Client: The target is an archaeal HMA domain-containing protein, possibly just one domain of it: MPPERVVFAIRGLECASCAIDVGRALERIPGILEVNINYVIDKGYVEFDPARISWEVVSKALADRGYAAVRTR

The starting binder is an antibody Fv: VH: EVQLQESGPSLVKPSQTLSLTCSVTGVSVDDHNLNWIRKFPGNKFEYMGYINVFGEIYYNPSLKSRISFTRDTSKNQFYLKLNSVTTEDTATYYCAIYSYHIWGAGTTVTVSS VL: DVVMTQSPVSLPVSLGDQASISCRSSQSLVDSYGDIYLHWFLQKPGQSPKLLIYKLSNRASGVPDRFSGSGSGTDFTFKISRVEAEDLGVYFCFQKSGNSYTFGGGTKLEIK

In silico complex, binder last:
């Protein structure tokens, strides 16, 4: 079963260091394979093992940290 | 089915530029982080770098002065250019996506004077 | 750059044996957040590499539970609890730390 990937829009990022911290926080979640956050264009990318985690879990983790995220692709 | 296929010259002369293409089917190159890796004779791998979904690029510092990556969404391809090759660049070159879960078949390039 | 030293270079086994492969890094792979990005691959003859273990100890999808990874700091171990014929090939560790992305030199798993 291939990994799942999501490109998402993310609100609430105000600086490069914030984007780095968010990326690191997501990378710690079991099942996450890769994360990229680009605060300049308000977008994120995540790859994950769908047998271990879902987009809904990732989205909730972002919301718990004050960042609204919407899947775009 | 997601597939990657490397293509390019099998023989390049020293000092020339090596140009390789990774052709992608089943997904769009815009939707993935895109990686280049090579394997030297003797089973030594080297990670060459990536271009991510947002177009941000990492080059391995050992290659930084000689290497460039590009992609072309309309052809669904991404590219490696390596300048000023030497015999030490003789290797099998691979492209990979999905955090190294999916690799191309590899293309062997010999640099010979 | 982080150097990964992999041992042994060749590991002859009988089918059904336990196999153990080591990678050692020249500096700690623990990042500032406590994470370790160390992966294990198998390359069978004539094939592309296959990811087996990602981020230290996580099996990739479809990888049998006889494969495992562990370690800490600079010392990492990959194990096969019972070697099968389909497991033969060359195993590599691969690490990401900071701006360093490096592979170990490989271990050839082969029949005695």
């Amino acid at each position: 079963m291939p990994p799942e990937r999501v490109v998402f829009a993310i609100r609430g990022l105000e600086c490069a260091s914030c984007a780095i911290d968010v990326g690191r926080a997501l990378e710690r979640i079991p099942g996450i394979l890769e994360v990229n956050i680009n605060y300049v264009i308000d977008k994120g990318y995540v790859e994950f093992d769908p047998a271990r985690i879902s987009w809904e879990v990732v989205s909730k983790a972002l919301a718990d940290r004050g960042y609204a995220a919407v899947r775009t692709r | 089915e997601v597939q990657l296929q490397e293509s390019g010259p099998s023989l390049v002369k020293p000092s020339q530029t090596l140009s390789l293409t990774c052709s992608v089917t089943g997904v769009s190159v815009d939707d993935h982080n895109l990686n280049w890796i090579r394997k030297f004779p003797g089973n030594k791998f080297e990670y060459m770098g990536y271009i991510n979904v947002f177009g941000e690029i990492y080059y391995n510092p050992s290659l930084k002065s000689r290497i460039s990556f590009t992609r072309d969404t309309s052809k669904n391809q991404f590219y490696l250019k390596l300048n000023s090759v030497t015999t030490e660049d003789t290797a099998t070159y691979y492209c990979a996506i999905y955090s190294y879960h999916i690799w191309g078949a590899g293309t062997t390039v010999t640099v010979s004077s | 750059d982080v150097v990964m030293t992999q041992s042994p270079v060749s590991l002859p086994v009988s089918l059904g044996d336990q196999a153990s492969i080591s990678c050692r890094s020249s500096q700690s792979l623990v990042d500032s957040y406590g994470d370790i990005y160390l992966h294990w691959f198998l390359q069978k003859p004539g094939q592309s590499p296959k990811l087996l273990i990602y981020k230290l100890s996580n099996r990739a999808s479809g990888v049998p539970d006889r494969f495992s990874g562990s370690g800490s700091g600079t010392d990492f171990t990959f194990k096969i609890s019972r070697v099968e014929a389909e497991d033969l090939g060359v195993y590599f560790c691969f690490q990401k730390s900071g701006n360093s992305y490096t592979f170990g030199g490989g271990t050839k798993l082969e029949i005695k």

Where do they meet?

Consultant: The heavy chain (HC) covers a face of the target's strands that includes R5, N36, N38, Y45 and E47. The light chain (LC) reaches helix residues E27 and R28 and loop residues M1 and R52. Binder residues carry HC or LC, target residues have no prefix, and numbering is sequential along each chain. All structures and outcomes here are computer predictions, not measurements.

Client: What does HC F54P do to the starting design?

Consultant: It is expected to hurt badly. HC F54, in CDR-H2, lies against N36, N38, I41, K43, G44 and Y45, and with proline no reliable complex emerges. Proline's small ring probably cannot cover that patch, and it also restricts the loop's backbone.

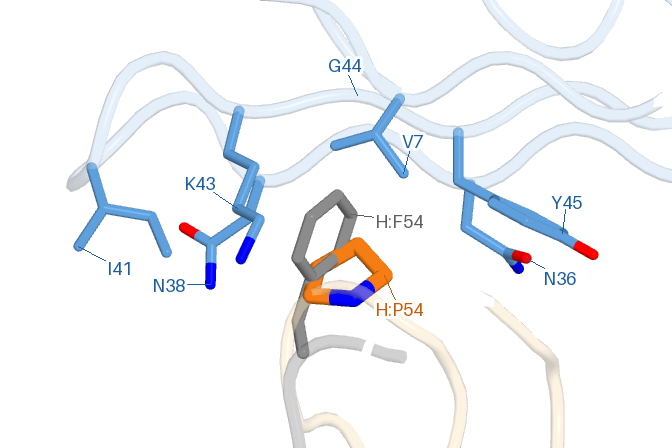
HC F54P near target N36, N38, I41 and Y45, with the old side chain gray, the new one orange and target residues blue. Each close-up shows one of several predicted models, with close polar atoms joined by dashes; only those that persist from model to model count as bonds in the text.

Client: And HC F54Q?

Consultant: This too is expected to hurt badly, leaving the binder's placement uncertain. Glutamine spares the backbone and could hydrogen bond to the asparagines, so the likely problem is losing a flat, nonpolar ring. The starting design remains the current lead.

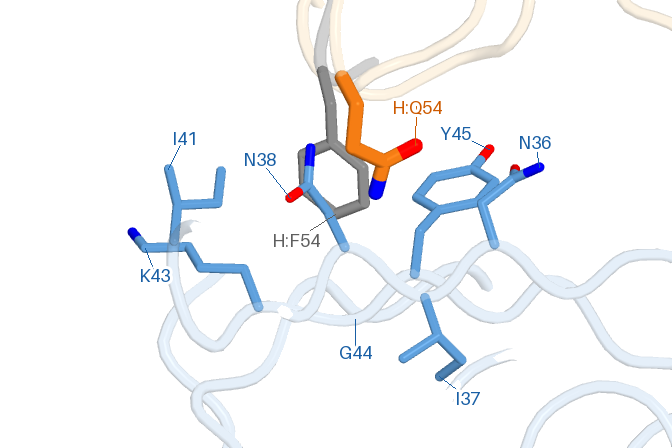
HC F54Q laid onto the earlier design's pose, near target N36, N38 and Y45.

Client: What about LC Y37F, in CDR-L1?

Consultant: The predicted effect is neutral, so it is not kept. The tyrosine hydrogen bonds to E27, while phenylalanine simply rests against it, and LC N58 loses its packing on R52. That hydroxyl appears dispensable.

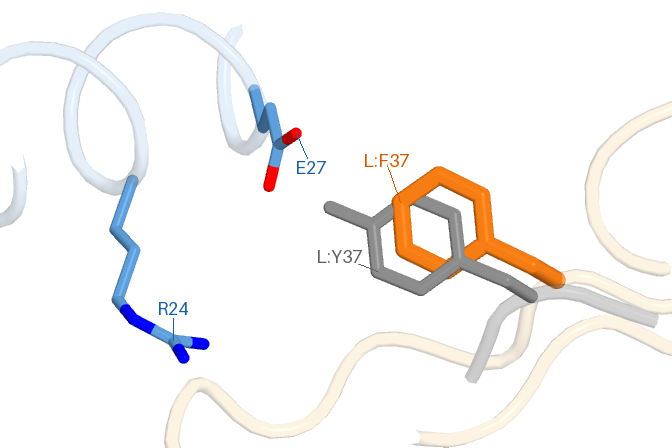
LC Y37F beside target R24 and E27.

Client: How does HC D30F fare?

Consultant: It is expected to help and becomes the current lead. In CDR-H1, HC D30 makes a backbone hydrogen bond to R73, the target's last residue, whereas phenylalanine packs against it. A ring can lie along an arginine side chain, which may explain the gain.

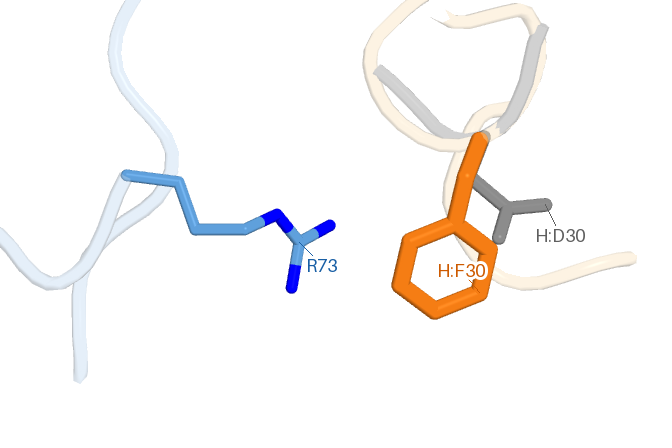
HC D30F beside target R73.

Client: What happens with HC Y98L?

Consultant: Expect it to hurt severely. HC Y98, in CDR-H3, presses on P3 and R5, and the leucine variant has no dependable pose. In these surroundings, the smaller side chain may leave too little contact.

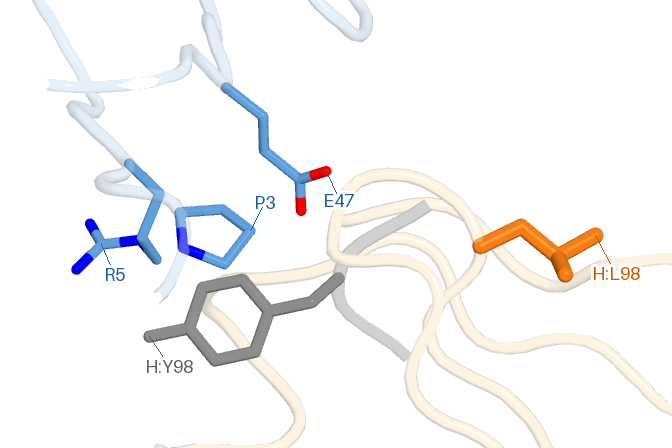
HC Y98L laid onto the earlier design's pose, near target P3, R5 and E47.

Client: Suppose HC H32Y, HC Y98L and HC Y100F go in together?

Consultant: The combination is expected to help greatly, and all three edits enter the current lead. HC Y32 packs on R5, as the histidine does. HC L98 sits against P3 and R5 and also reaches E47, while HC N33 gains a backbone hydrogen bond to Y45. HC position 100 has no lasting target contact with either ring.

Client: How can the same leucine give such different results?

Consultant: Its effect depends on its neighbors. Perhaps the larger ring at HC 32 makes up for the smaller residue at HC 98, since both touch R5, or perhaps HC F100 reshapes the loop. No single edit can take the credit.

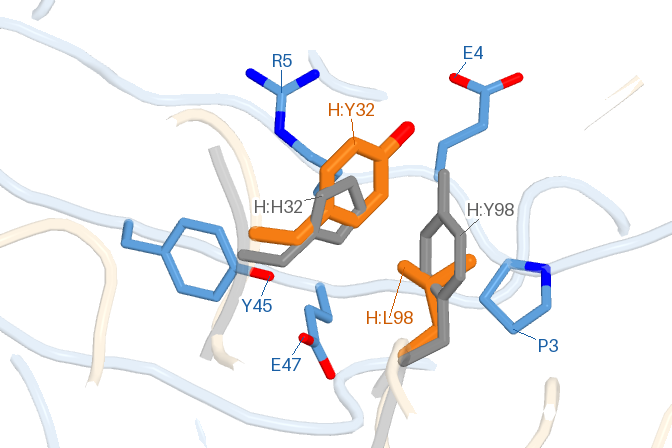
HC Y98L and HC H32Y near target P3, R5, Y45 and E47.

Client: What does HC F30E bring?

Consultant: It is expected to hurt. In the current lead, HC F30 holds R73 through a backbone hydrogen bond, and glutamate keeps that bond without adding a salt bridge. The contacts do not explain the drop.

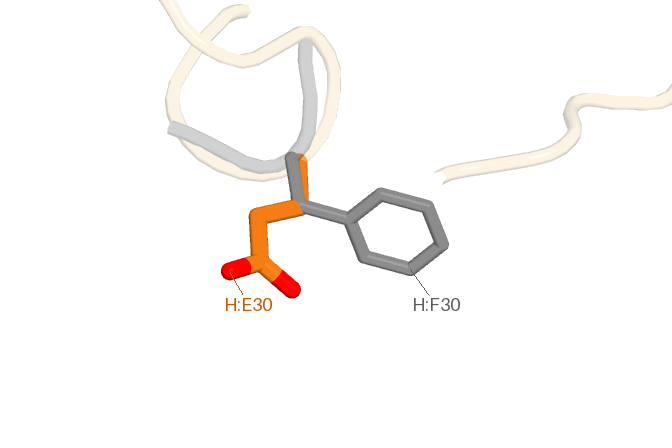
HC F30E, with no target residue close enough to be drawn.

Client: How about HC Y32F, HC E56D and LC Y33L?

Consultant: As a set, they are expected to hurt. HC F32 still packs on R5, but the shorter HC D56 only grazes N38, where glutamate makes a hydrogen bond. LC L33 keeps the packing on R24 and R28 without the backbone hydrogen bond to R28, and LC K55 loses its bond to the I32 backbone. The lost bonds are plausible causes, though the edits cannot be separated.

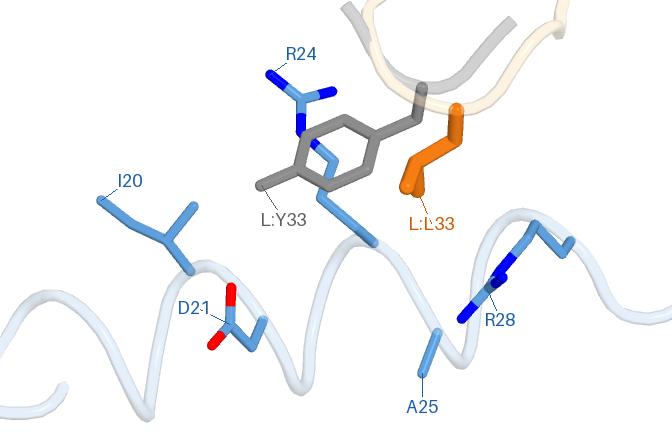
LC Y33L near target D21, R24 and R28.

Client: And putting aspartate back, with HC F30D?

Consultant: No real change is expected, so the current lead keeps HC F30. Both residues make the same backbone hydrogen bond to R73. The ring's earlier advantage seems to fade in this background, and charge alone cannot explain the glutamate result, because aspartate is tolerated.

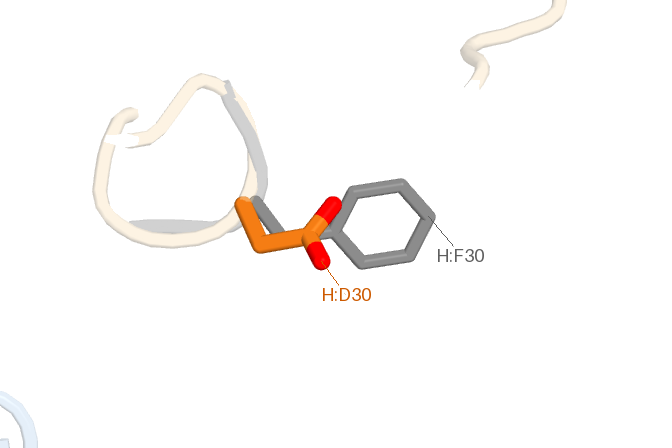
HC F30D, with no target residue close enough to be drawn.

Client: What comes of HC F54W?

Consultant: It is expected to hurt a great deal. Tryptophan covers much the same patch as phenylalanine, adds V7 and hydrogen bonds to N36. Elsewhere LC D35 gains a salt bridge to R24, but HC F30 loses its bond to R73 and LC Y33 comes off R28. The bulkier ring may shift the whole binder, so extra local contact need not mean a better fit.

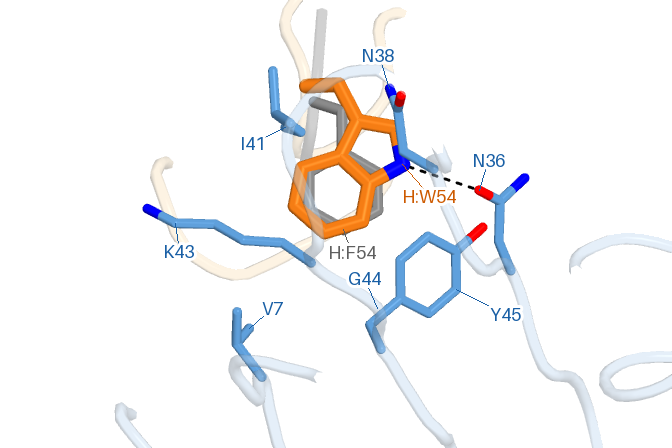
HC F54W among target V7, N36, N38, I41 and Y45.

Client: What of HC S99G, HC H101N and LC K55R?

Consultant: These are expected to hurt. In CDR-H3, glycine gives up serine's hydrogen bonds to E47, and asparagine loses histidine's packing on P3 and L33. In CDR-L2, arginine keeps lysine's bonds to the E27 and I32 backbones, adds one to L33 and packs on E27. CDR-L1 gains contacts with I20 and R24, while LC Y33 leaves R28 and LC N58 loses its bond to R52. The CDR-H3 losses may outweigh the gains, but no edit is tested alone.

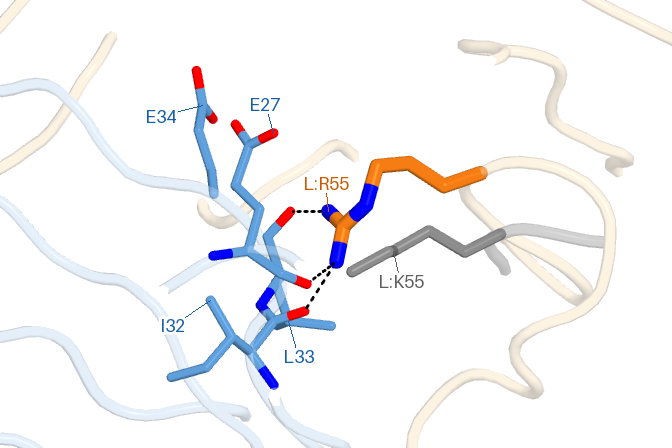
LC K55R near target E27, I32, L33 and E34.

Client: What does LC L29Y do?

Consultant: This edit is expected to help, and it joins the current lead. Neither leucine nor tyrosine at this CDR-L1 position keeps contact with the target. Elsewhere, LC Y54 gains packing on D49 and LC K96 forms a salt bridge with E34, while the hydrogen bonds from HC N33 to E34 and from LC Y37 to E27 disappear. The benefit is presumably indirect, through how the light chain settles.

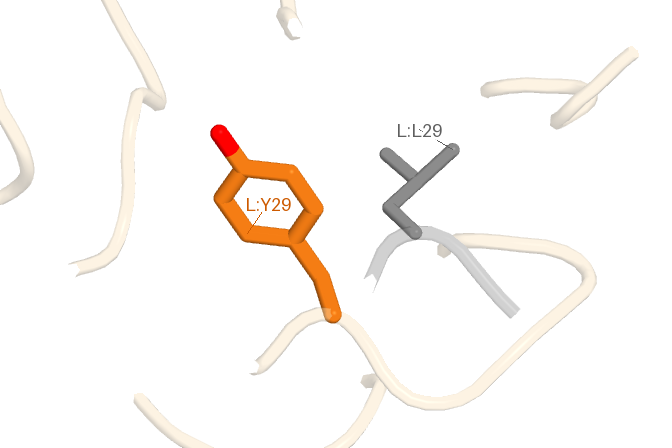
LC L29Y, with no target residue close enough to be drawn.

Client: And HC Y32S?

Consultant: Serine there is expected to hurt. Tyrosine packs on R5, whereas serine only brushes R5 and Y45. HC D31 gains packing on R73, but LC Y54 loses it on D49. Histidine, tyrosine and phenylalanine all reach R5 from here, which suggests that a ring suits the position.

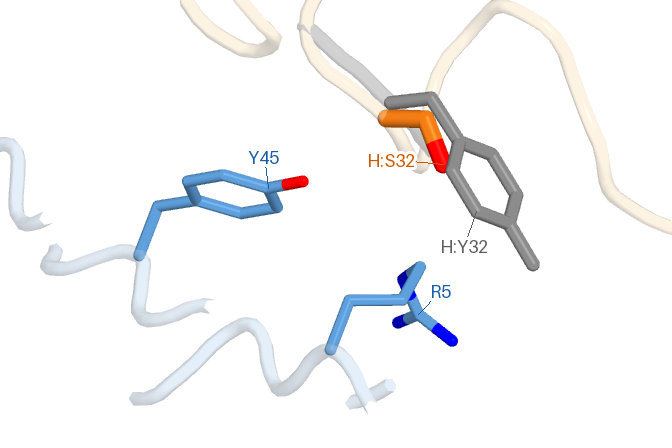
HC Y32S near target R5 and Y45.

Client: How does a trial of HC F54Y, LC S61T and LC K96R turn out?

Consultant: It is expected to hurt sharply, and no credible pose results. The edits disturb the ring over the N36 to Y45 patch, the serine that packs on M1 and bonds to its backbone, and the lysine paired with E34. Given the other variants at HC 54, the added hydroxyl is a suspect, but the LC edits could also be responsible.

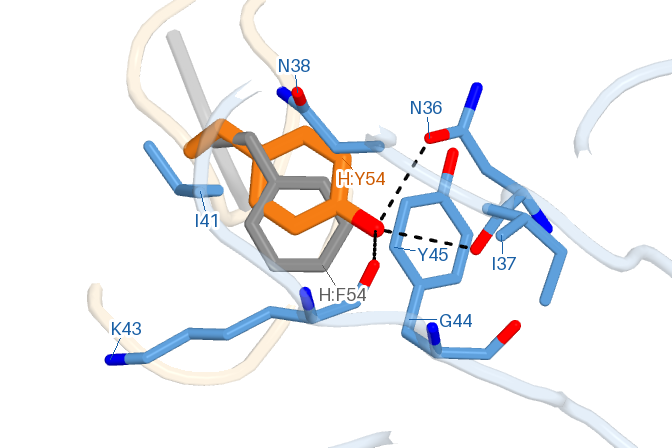
HC F54Y near target N36, N38, I41 and Y45.

Client: What about LC Y33S, LC Y37L and LC Y54D?

Consultant: They are expected to hurt heavily, with no trustworthy placement of the binder. In the current lead, LC Y33 packs on R28 and LC Y37 only skims E27, I32 and L33. The framework residue LC Y54 packs on L33 and D49 and hydrogen bonds to D49 and R52. Removing these rings probably strips away much of the light chain's contact, and aspartate may repel D49.

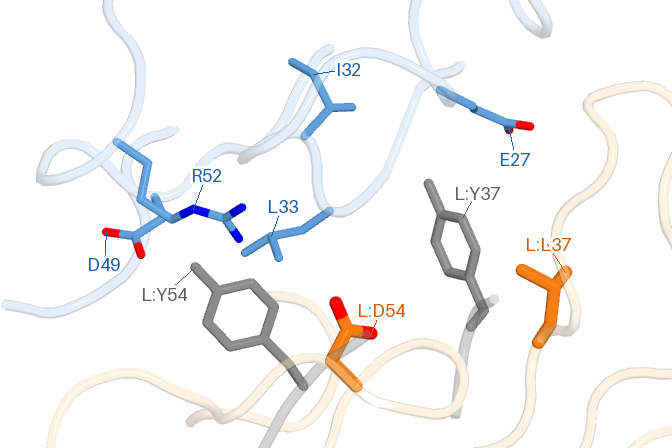
LC Y54D and LC Y37L near target E27, L33, D49 and R52.

Client: And HC N52L, HC S99R and LC S61M?

Consultant: Here the edits are expected to hurt greatly, and the complex cannot be placed with confidence. HC N52 makes only glancing contact with N36, but HC S99 bonds to E47 and LC S61 to the M1 backbone. Arginine might complement E47 in charge, yet be too long for a spot that serine fits. All three side chains grow or lose polarity, and their shares of the damage are unknown.

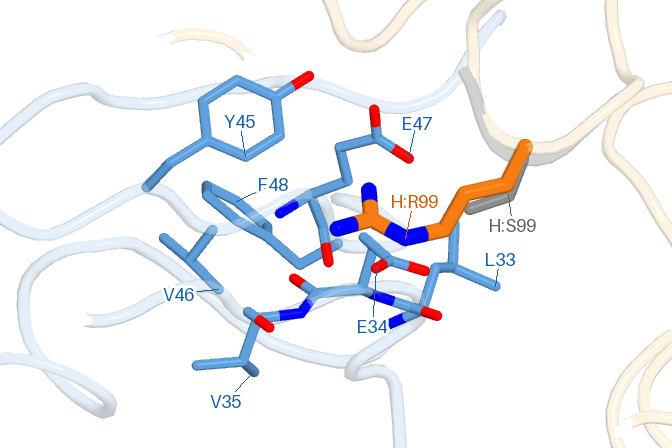
HC S99R laid onto the earlier design's pose, near target E34, Y45 and E47.

Client: Which design comes out best overall?

Consultant: The one carrying HC D30F, HC H32Y, HC Y98L, HC Y100F and LC L29Y: VH: EVQLQESGPSLVKPSQTLSLTCSVTGVSVFDYNLNWIRKFPGNKFEYMGYINVFGEIYYNPSLKSRISFTRDTSKNQFYLKLNSVTTEDTATYYCAILSFHIWGAGTTVTVSS VL: DVVMTQSPVSLPVSLGDQASISCRSSQSYVDSYGDIYLHWFLQKPGQSPKLLIYKLSNRASGVPDRFSGSGSGTDFTFKISRVEAEDLGVYFCFQKSGNSYTFGGGTKLEIK

Its modelled interface is confident, and it is predicted to bind far better than the starting design.

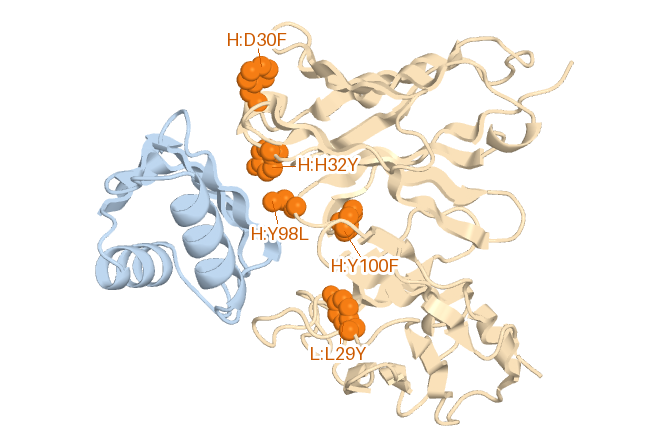
The whole final complex, with the target pale blue, the binder pale orange and side chains that differ from the start as orange spheres.

Client: So what does this target want from a binder?

Consultant: The predictions most clearly favor phenylalanine at HC 54, over the patch around N36, I41 and Y45. Around R5 and P3 they favor a ring at HC 32, with leucine at HC 98 only in the company of HC Y32 and HC F100. HC D31 adds a salt bridge to R73, while HC 30 accepts phenylalanine or aspartate.

With less certainty, since the evidence comes from grouped edits, they favor a small hydrogen-bonding serine at HC 99 for E47, HC H101 against P3 and L33, and HC E56 reaching N38. The same caution applies to LC Y33 on R28, LC Y54 on L33, D49 and R52, LC S61 at M1 and LC K96 at E34. Tyrosine at LC 29 is favored despite making no steady contact.

The predictions argue against proline, glutamine or tryptophan at HC 54, serine at HC 32, glutamate at HC 30, HC Y98L on its own, and stripping the light chain's contacting tyrosines together.